# Fitting a nanobody to the helices and loops of Xis

How does a binder cover a surface on which greasy side chains, charged groups and exposed backbone lie side by side? Nonpolar patches call for close packing, yet any polar group buried along with them needs a partner to replace the water it loses. That is the problem posed by this site on the lambda phage DNA excisionase Xis, from Shewanella, whose sequence here may cover only one domain.

Target: MFQQEIEAMQGKVVQQFFSPAQLAKALGIGTTKLYQLFKLEDFPKPTTNPHFKNKYNFQEVKAWIYENEQ

Starting nanobody: EVQLLESGGGLVQPGGSLRLSCAASGRDYNFPIMAWFRQAPGKERELVSEILDGGATNYADSVKGRFTISRDNSKNTLYLQMNSLKPEDTAVYYCNAIVLLGNRFYKYWGQGTLVTVSS

A model of the two together, with the target as the first chain:
């Protein structure tokens, strides 16, 4: 059972791994701005899982967003 | 600066319904994530529900099927429709909004609105 399915059973966000386009759409952030965020040293790196090549773990992105507190 | 103002709390009987609102004021901001949290007496603040700018939602297990989060981006207003209310839903409900400014995300909180579910 893929991790996304396990977390859906726990009431979490169904989709866990997002392409850059999916992230932009989900957060309402333009792709240009999103790619600027990707260049930050502390921004989460894409997963190395070959099943989700070139995708970002949304929980890691969300945690990073919450850590960017003023 | 963003200011968040909750409304719609009150006293309601078990099985009743309430609709909470949270109006965001200030400049026109992008809100990637908006959420409702609640805090019951003697307990830690917990996530009730969140909604992304793109429309995806998430709910705590304890409210799933009873509460519905929504947002109206044209009015910068967040809503929580609470149905089938139970005494254990009694808490102060807080609006939370995440704003993207430049390359930084900022968290803002409302002052809270009290919901009491009691006969």
């Amino acid at each position: 059972m893929f991790q996304q399915e396990i977390e859906a059973m726990q009431g979490k966000v169904v989709q866990q791994f997002f392409s850059p386009a999916q992230l932009a759409k989900a957060l309402g952030i333009g792709t240009t701005k999103l790619y600027q965020l990707f260049k930050l040293e502390d921004f989460p790196k894409p997963t190395t899982n070959p099943h989700f090549k070139n995708k970002y773990n949304f929980q890691e992105v969300k945690a990073w967003i919450y850590e960017n507190e003023q | 600066e963003v200011q968040l103002l909750e409304s719609g709390g009150g006293l309601v009987q078990p099985g009743g319904s309430l609709r909470l609102s949270c109006a965001a004021s200030g400049r026109d901001y992008n809100f990637p994530i908006m959420a409702w949290f609640r805090q019951a007496p003697g307990k830690e603040r917990e996530l009730v529900s969140e909604i992304l700018d793109g429309g995806a939602t998430n709910y705590a297990d304890s409210v799933k099927g009873r509460f519905t989060i929504s947002r109206d981006n044209s009015k910068n207003t967040l809503y929580l429709q609470m149905n089938s209310l139970k005494p254990e839903d009694t808490a102060v409900y807080y609006c939370n909004a995440i704003v993207l400014l430049g390359n930084r995300f900022y968290k803002y909180w409302g002052q809270g609105t009290l919901v009491t579910v009691s006969s």

All structures and outcomes here are computed, and none has been checked by experiment. Residues are numbered sequentially along each chain, without an antibody numbering scheme.

In the starting model, the nanobody's CDR1 and CDR2 loops meet the target around Ala26 to Gly28 and Lys62, while CDR3 reaches from Ile29 to the C-terminal end of Xis. Every swap is in the nanobody, and each mutant is compared with the baseline, the best design up to that point.

## The CDR2 flank and the CDR3 face

With N58W, the predicted interaction keeps roughly the strength of the baseline. Neither the binder's Asn58 nor the tryptophan replacing it holds a steady contact with Xis. A large aromatic ring presumably adds little when it has nothing to lie against, and the swap is dropped.

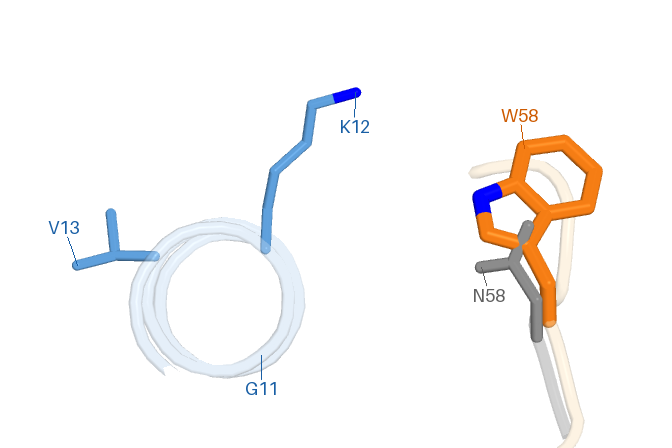
N58W near target Gly11, Lys12 and Val13, with the old side chain gray, the new one orange and target residues blue. Here and below, any dashes link polar atoms that lie close in one sampled model; a bond that most other predictions lack is treated as absent in the text.

Per the model, F105Q probably impairs recognition of the target severely. The binder's Phe105 rests against target Leu37, Trp64 and Ile65, a wholly hydrophobic group, and the glutamine mutant cannot be placed reliably on Xis. The likely reason is that a flexible, polar amide is a poor substitute for a ring in such surroundings. Phe105 stays.

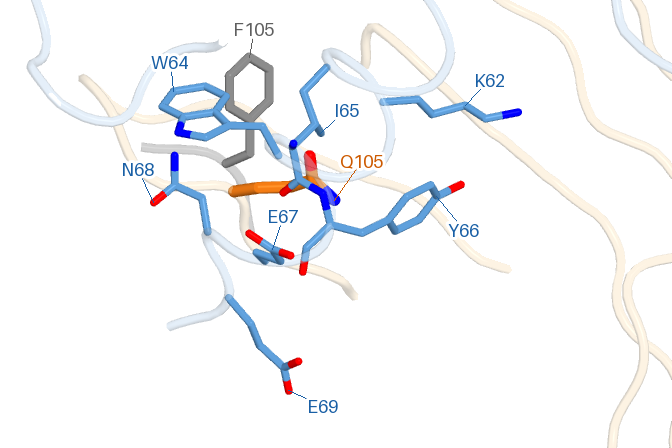
F105Q overlaid on the baseline pose, with target residues including Trp64, Ile65 and Tyr66.

Y106F renders the binder neither more nor less potent in the prediction. Its Tyr106 leans on target Gln70; phenylalanine, lacking the hydroxyl, lets that contact go, while binder Ile33 picks up target Tyr66. Either the changes offset each other or both matter little. The baseline stands.

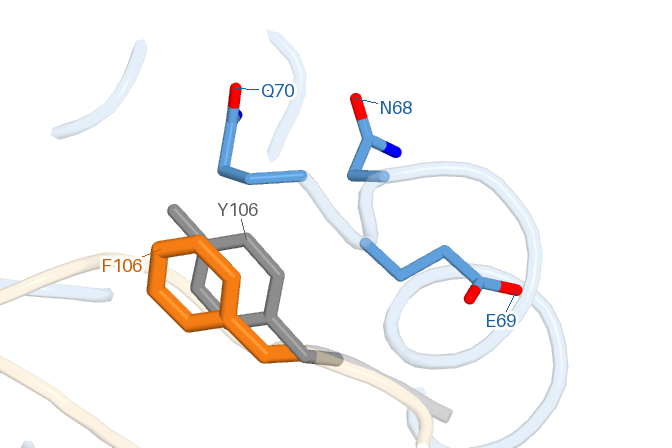
Y106F beside target Asn68, Glu69 and Gln70.

Owing to I98G, the modelled complex weakens sharply. Binder Ile98 lies against the ring of target Tyr66, and with glycine there no convincing arrangement emerges. Removing the side chain plausibly leaves a cavity and also loosens the base of CDR3, so the isoleucine is retained.

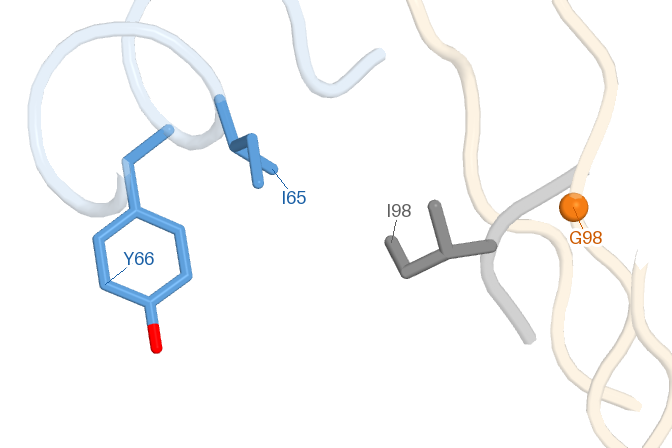
I98G beside target Ile65 and Tyr66.

## Where CDR2 and CDR3 share the surface

The next mutant combines E50D, L52Y, F105L and Y108M, and computes as strongly negative for binding. In the baseline, binder Glu50 forms a salt bridge with target Lys62, Leu52 sits against target Ala26 and Phe58, Phe105 covers its hydrophobic patch, and Tyr108 just grazes target Gln70. The mutant has no dependable binding mode and is discarded. A shorter acid, a bulkier residue at 52 or a smaller one at 105 could each spoil the fit, but their effects cannot be separated.

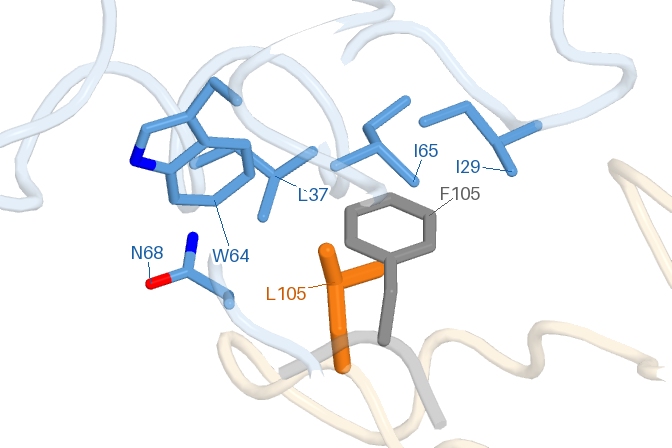
F105L among target Ile29, Leu37, Trp64, Ile65 and Asn68.

With L52F, I98M, G102S and Y106R together, the predicted interaction loses much of the baseline's strength. These swaps reshape the binder's packing at 52 and 98, put a charge by target Gln70, and add a side chain to binder Gly102, whose backbone hydrogen-bonds to target Lys33. The model finds no trustworthy placement, so we cannot see which contact gives way. None of the swaps is kept.

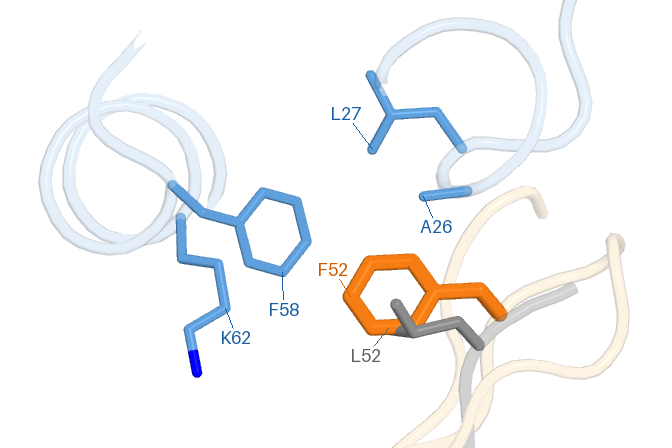
L52F with target Ala26, Leu27, Phe58 and Lys62.

According to the model, the set E50M, G102Q, N103Q and K107V probably does serious harm to recognition. It removes the binder's charges from two salt bridges, Glu50 with target Lys62 and Lys107 with target Glu69. It also alters binder Gly102 and Asn103, both hydrogen-bonded to target Lys33. Disturbing so many polar pairings may be why the mutant docks so uncertainly, although no single swap can be blamed. The baseline is unchanged.

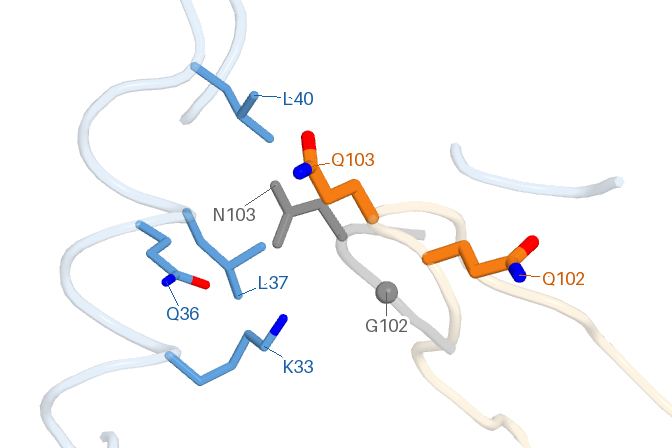
N103Q and G102Q superimposed on the baseline pose, near target Lys33, Gln36, Leu37 and Leu40.

Combining L52E, G54S, I98F and Y108F renders the binder far less potent in the prediction, with no clear position on Xis. Glutamate brings a charge to the nonpolar contact with target Ala26 and Phe58. Serine restricts the backbone at binder Gly54, which hydrogen-bonds to the backbone of that same alanine, and phenylalanine at 98 may crowd target Tyr66. Any of these could contribute, and the whole set is dropped.

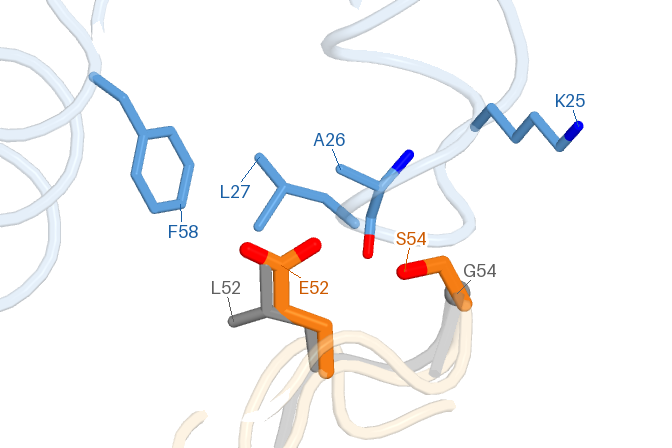
L52E and G54S laid over the baseline pose, beside target Lys25, Ala26, Leu27 and Phe58.

## CDR1 and CDR2 around the target's Leu27

Owing to I33V, the computed complex weakens greatly. Binder Ile33 packs against target Lys62, whose side chain is hydrocarbon for most of its length. Valine is only one carbon smaller, yet the mutant has no reliable docked structure. Reach or exact shape may matter here, though that one contact hardly explains so large a loss. Ile33 remains.

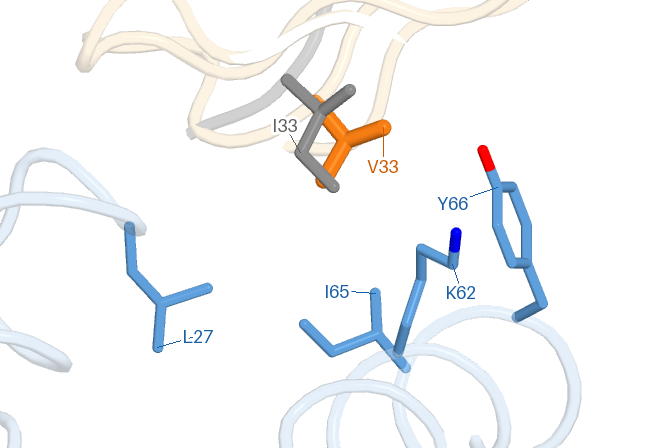
I33V amid target Leu27, Lys62, Ile65 and Tyr66.

Computed on its own, L52F is strongly negative for binding. The leucine's fit against target Ala26 and Phe58 gives way to an unresolved complex, suggesting that this spot cannot accommodate a rigid ring. This swap alone could account for the loss in the earlier combination containing it, though that does not clear its companions. The binder keeps Leu52.

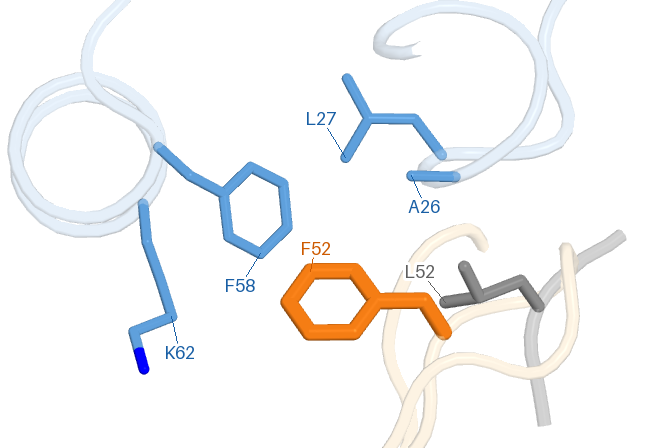
L52F as a single swap, with target Ala26, Leu27, Phe58 and Lys62.

With D53Y, the predicted interaction gains strength over the baseline. Binder Asp53 lies against target Leu27 and Gly28, which offer no positive charge to pair with it. Tyrosine preserves both contacts and adds a backbone-to-backbone hydrogen bond with target Ala26, while binder Pro32 now also reaches target Ile29. Since the new bond does not use the side chain, the uncharged ring probably helps by letting the loop settle closer. This mutant becomes the baseline.

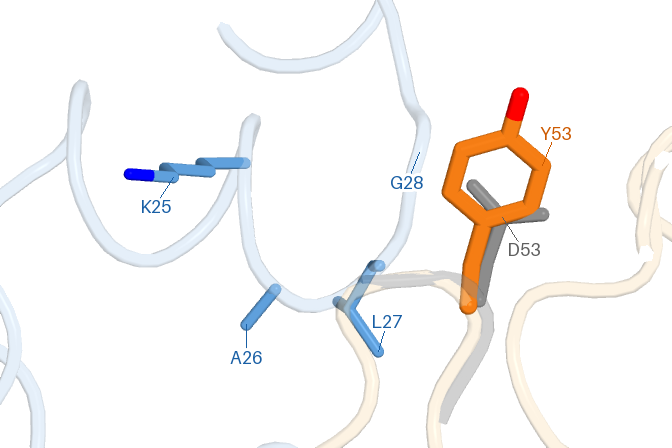
D53Y along target Lys25, Ala26, Leu27 and Gly28.

Per the model, N30D, Y53I, N96I and N103D together probably leave recognition intact. Binder positions 30 and 96 go from glancing contacts to no steady ones. Ile53 holds target Leu27 but gives up Gly28 and the bond to Ala26, and Asp103 trades target Lys33 and Leu37 for Leu40. Elsewhere, binder Ile33 moves from target Lys62 to Leu27 and Tyr66, binder Phe37 also meets Tyr66, and binder Pro32 and Phe105 each lose a contact. Gains and losses seem to balance, and the baseline stays.

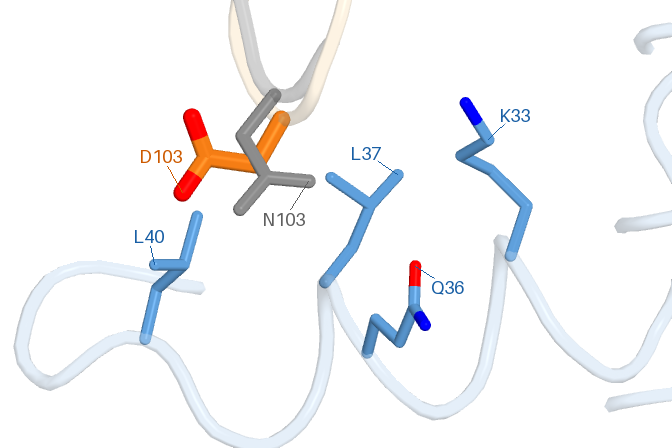
N103D near target Lys33, Gln36, Leu37 and Leu40.

P32S renders the binder more potent in the prediction. Its Pro32 packs against target Leu27 and Ile29 but cannot donate a hydrogen bond. Serine lets go of Ile29, stays against Leu27 and bonds to that residue's backbone, which probably explains the gain. Binder Asn103 meanwhile loses its hold on target Lys33 and Leu37, so those contacts appear expendable. P32S joins D53Y in the baseline.

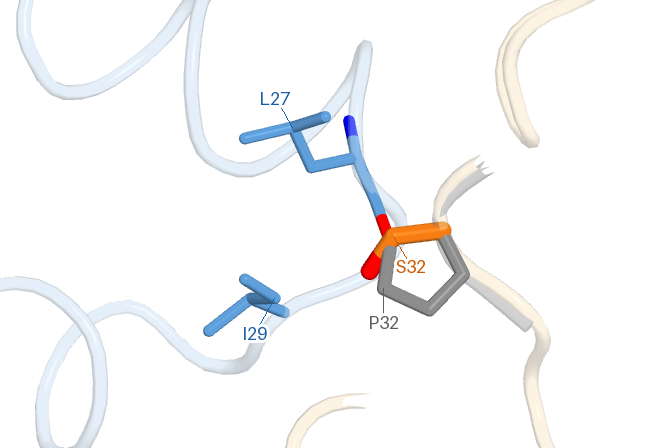
P32S next to target Leu27 and Ile29.

Owing to S32N, Y53Q, I98G and N103D, the modelled complex weakens drastically and no longer has a well-defined geometry. The set replaces the two newly adopted residues beside target Leu27, and puts a charge on binder position 103, now only loosely in touch with Xis. It also repeats I98G, which was very damaging alone in the starting design and may suffice here. The result therefore says little about the other swaps, and none is adopted.

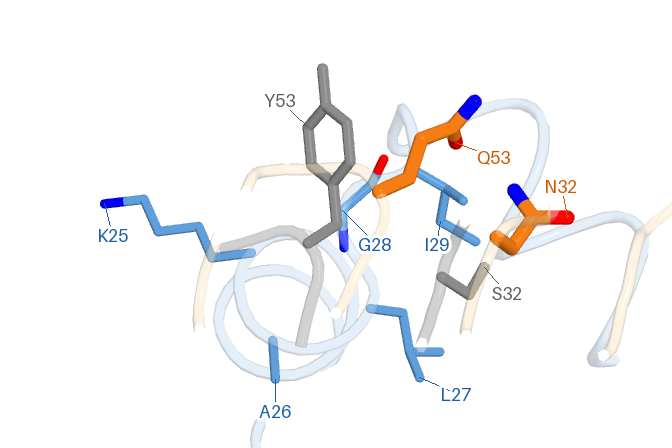
Y53Q and S32N beside the target stretch from Lys25 to Ile29.

## The rim and the center of the contact area

L101I computes as flat for binding. Neither leucine nor isoleucine at this CDR3 position touches the target steadily, so exchanging one isomer for the other has little to act on. The baseline keeps its leucine.

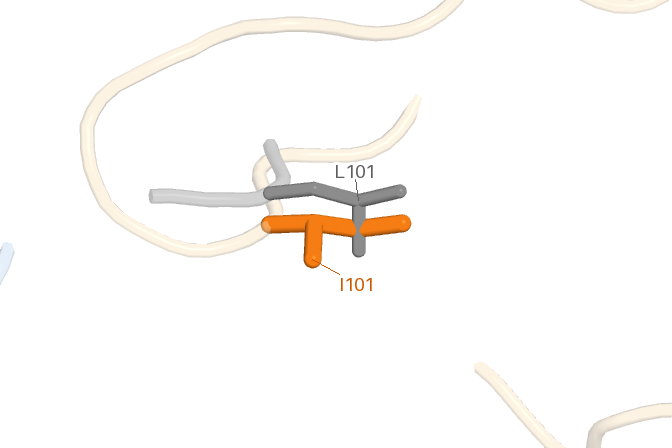
L101I, with no target residue near enough to be drawn.

With I33P, the predicted interaction falls far below the baseline in strength. Binder Ile33 rests on target Ile65 in this baseline, and the proline mutant cannot be docked with any assurance. Proline constrains the backbone and, like valine, reaches less far than isoleucine. Both results suggest that this position needs the full side chain, which is retained.

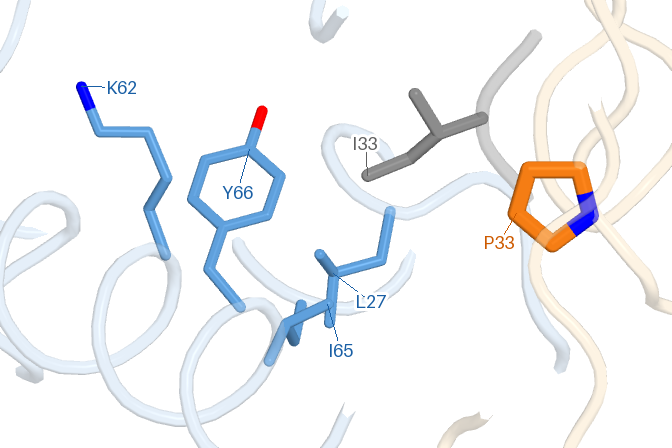
I33P among target Leu27, Lys62, Ile65 and Tyr66.

In the model, N30I, A56I, L101I and Y106V together probably enhance recognition. Binder Ile30 packs on target Gly28, which the asparagine only brushed, and Ile56 reaches target Phe18, where alanine made no lasting contact. Val106 still meets target Gln70, and Ile101 remains uninvolved. Binder Ile33 and Phe37 gain target Tyr66, and binder Ile98 gains target Ile65, while Phe105 loses a backbone bond to target Gln70 and Lys107 stops packing on target Glu69. Broader nonpolar coverage is a reasonable explanation, but no one swap can take the credit, and L101I was neutral alone. All four enter the baseline.

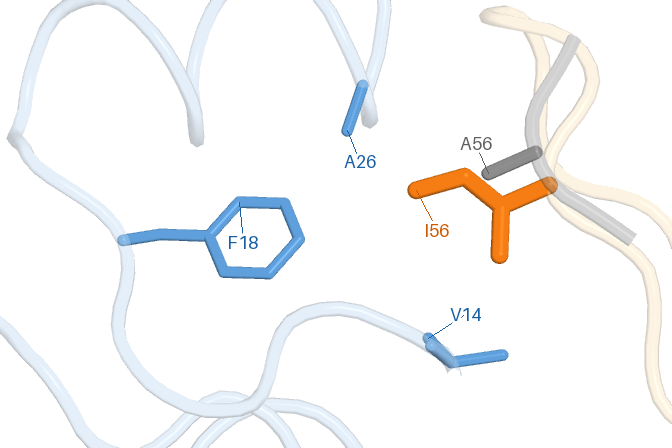
A56I with target Val14, Phe18 and Ala26.

Together, S32G, Y53V, L100P and R104H render the binder less potent in the prediction, and it shifts on the target. Binder Gly32 loses the serine's hydrogen bond and packing with target Leu27. Pro100 keeps target Ile29 but releases Leu37, and His104 drops the arginine's contact with target Gln70. Val53 preserves the backbone bond to target Ala26, so that bond does not require tyrosine. Binder Phe31 takes over target Gly28 from Ile30, and Ile33 slides from target Ile65 and Tyr66 to Leu27 and Phe58. The new contacts apparently fail to repay the lost ones, and the set is rejected.

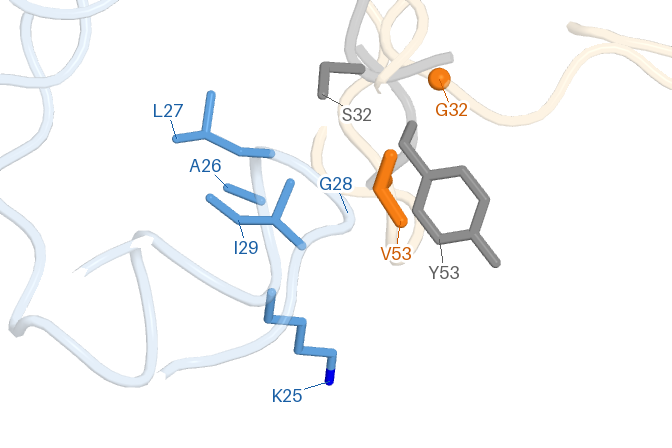
Y53V and S32G along target Lys25 through Ile29.

## The interface as a whole

The best design carries N30I, P32S, D53Y, A56I, L101I and Y106V. It is predicted to bind far better than the starting nanobody, although confidence in its modelled interface is only moderate.

Final nanobody: EVQLLESGGGLVQPGGSLRLSCAASGRDYIFSIMAWFRQAPGKERELVSEILYGGITNYADSVKGRFTISRDNSKNTLYLQMNSLKPEDTAVYYCNAIVLIGNRFVKYWGQGTLVTVSS

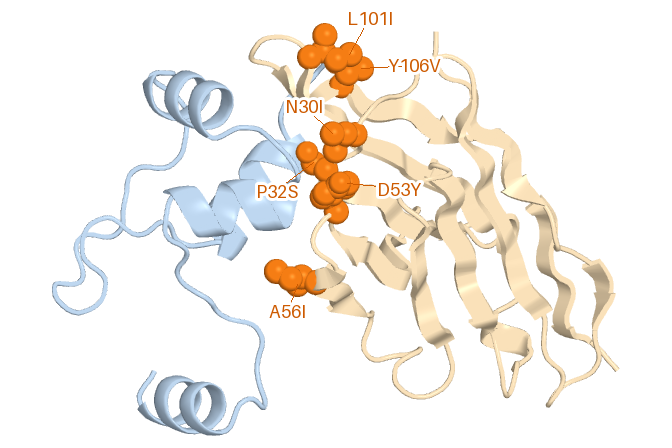
The final complex, with Xis pale blue, the nanobody pale orange and the side chains that differ from the start as orange spheres.

The predictions favor a closely fitted hydrophobic center: binder Phe105 against target Leu37, Trp64 and Ile65, binder Ile33 and Ile98 against target Ile65 and Tyr66, and binder Leu52 against target Ala26, Leu27 and Phe58. At these positions they argue against shortening either isoleucine, making 105 polar or putting a ring at 52.

Along target Ala26 to Gly28, they favor satisfying the exposed backbone. A small hydrogen-bond donor suits binder position 32, tyrosine is preferred to aspartate at 53, and Gly54 supplies a further backbone bond. Binder Glu50 pairs with target Lys62 and is prudent to keep, though it was never changed alone.

At the rim, isoleucines at binder positions 30 and 56 extend the packing to target Gly28 and Phe18, with support only as part of a group, and position 106 appears tolerant. Changes at positions that make no contact, such as 58 and 101, bring no predicted benefit on their own.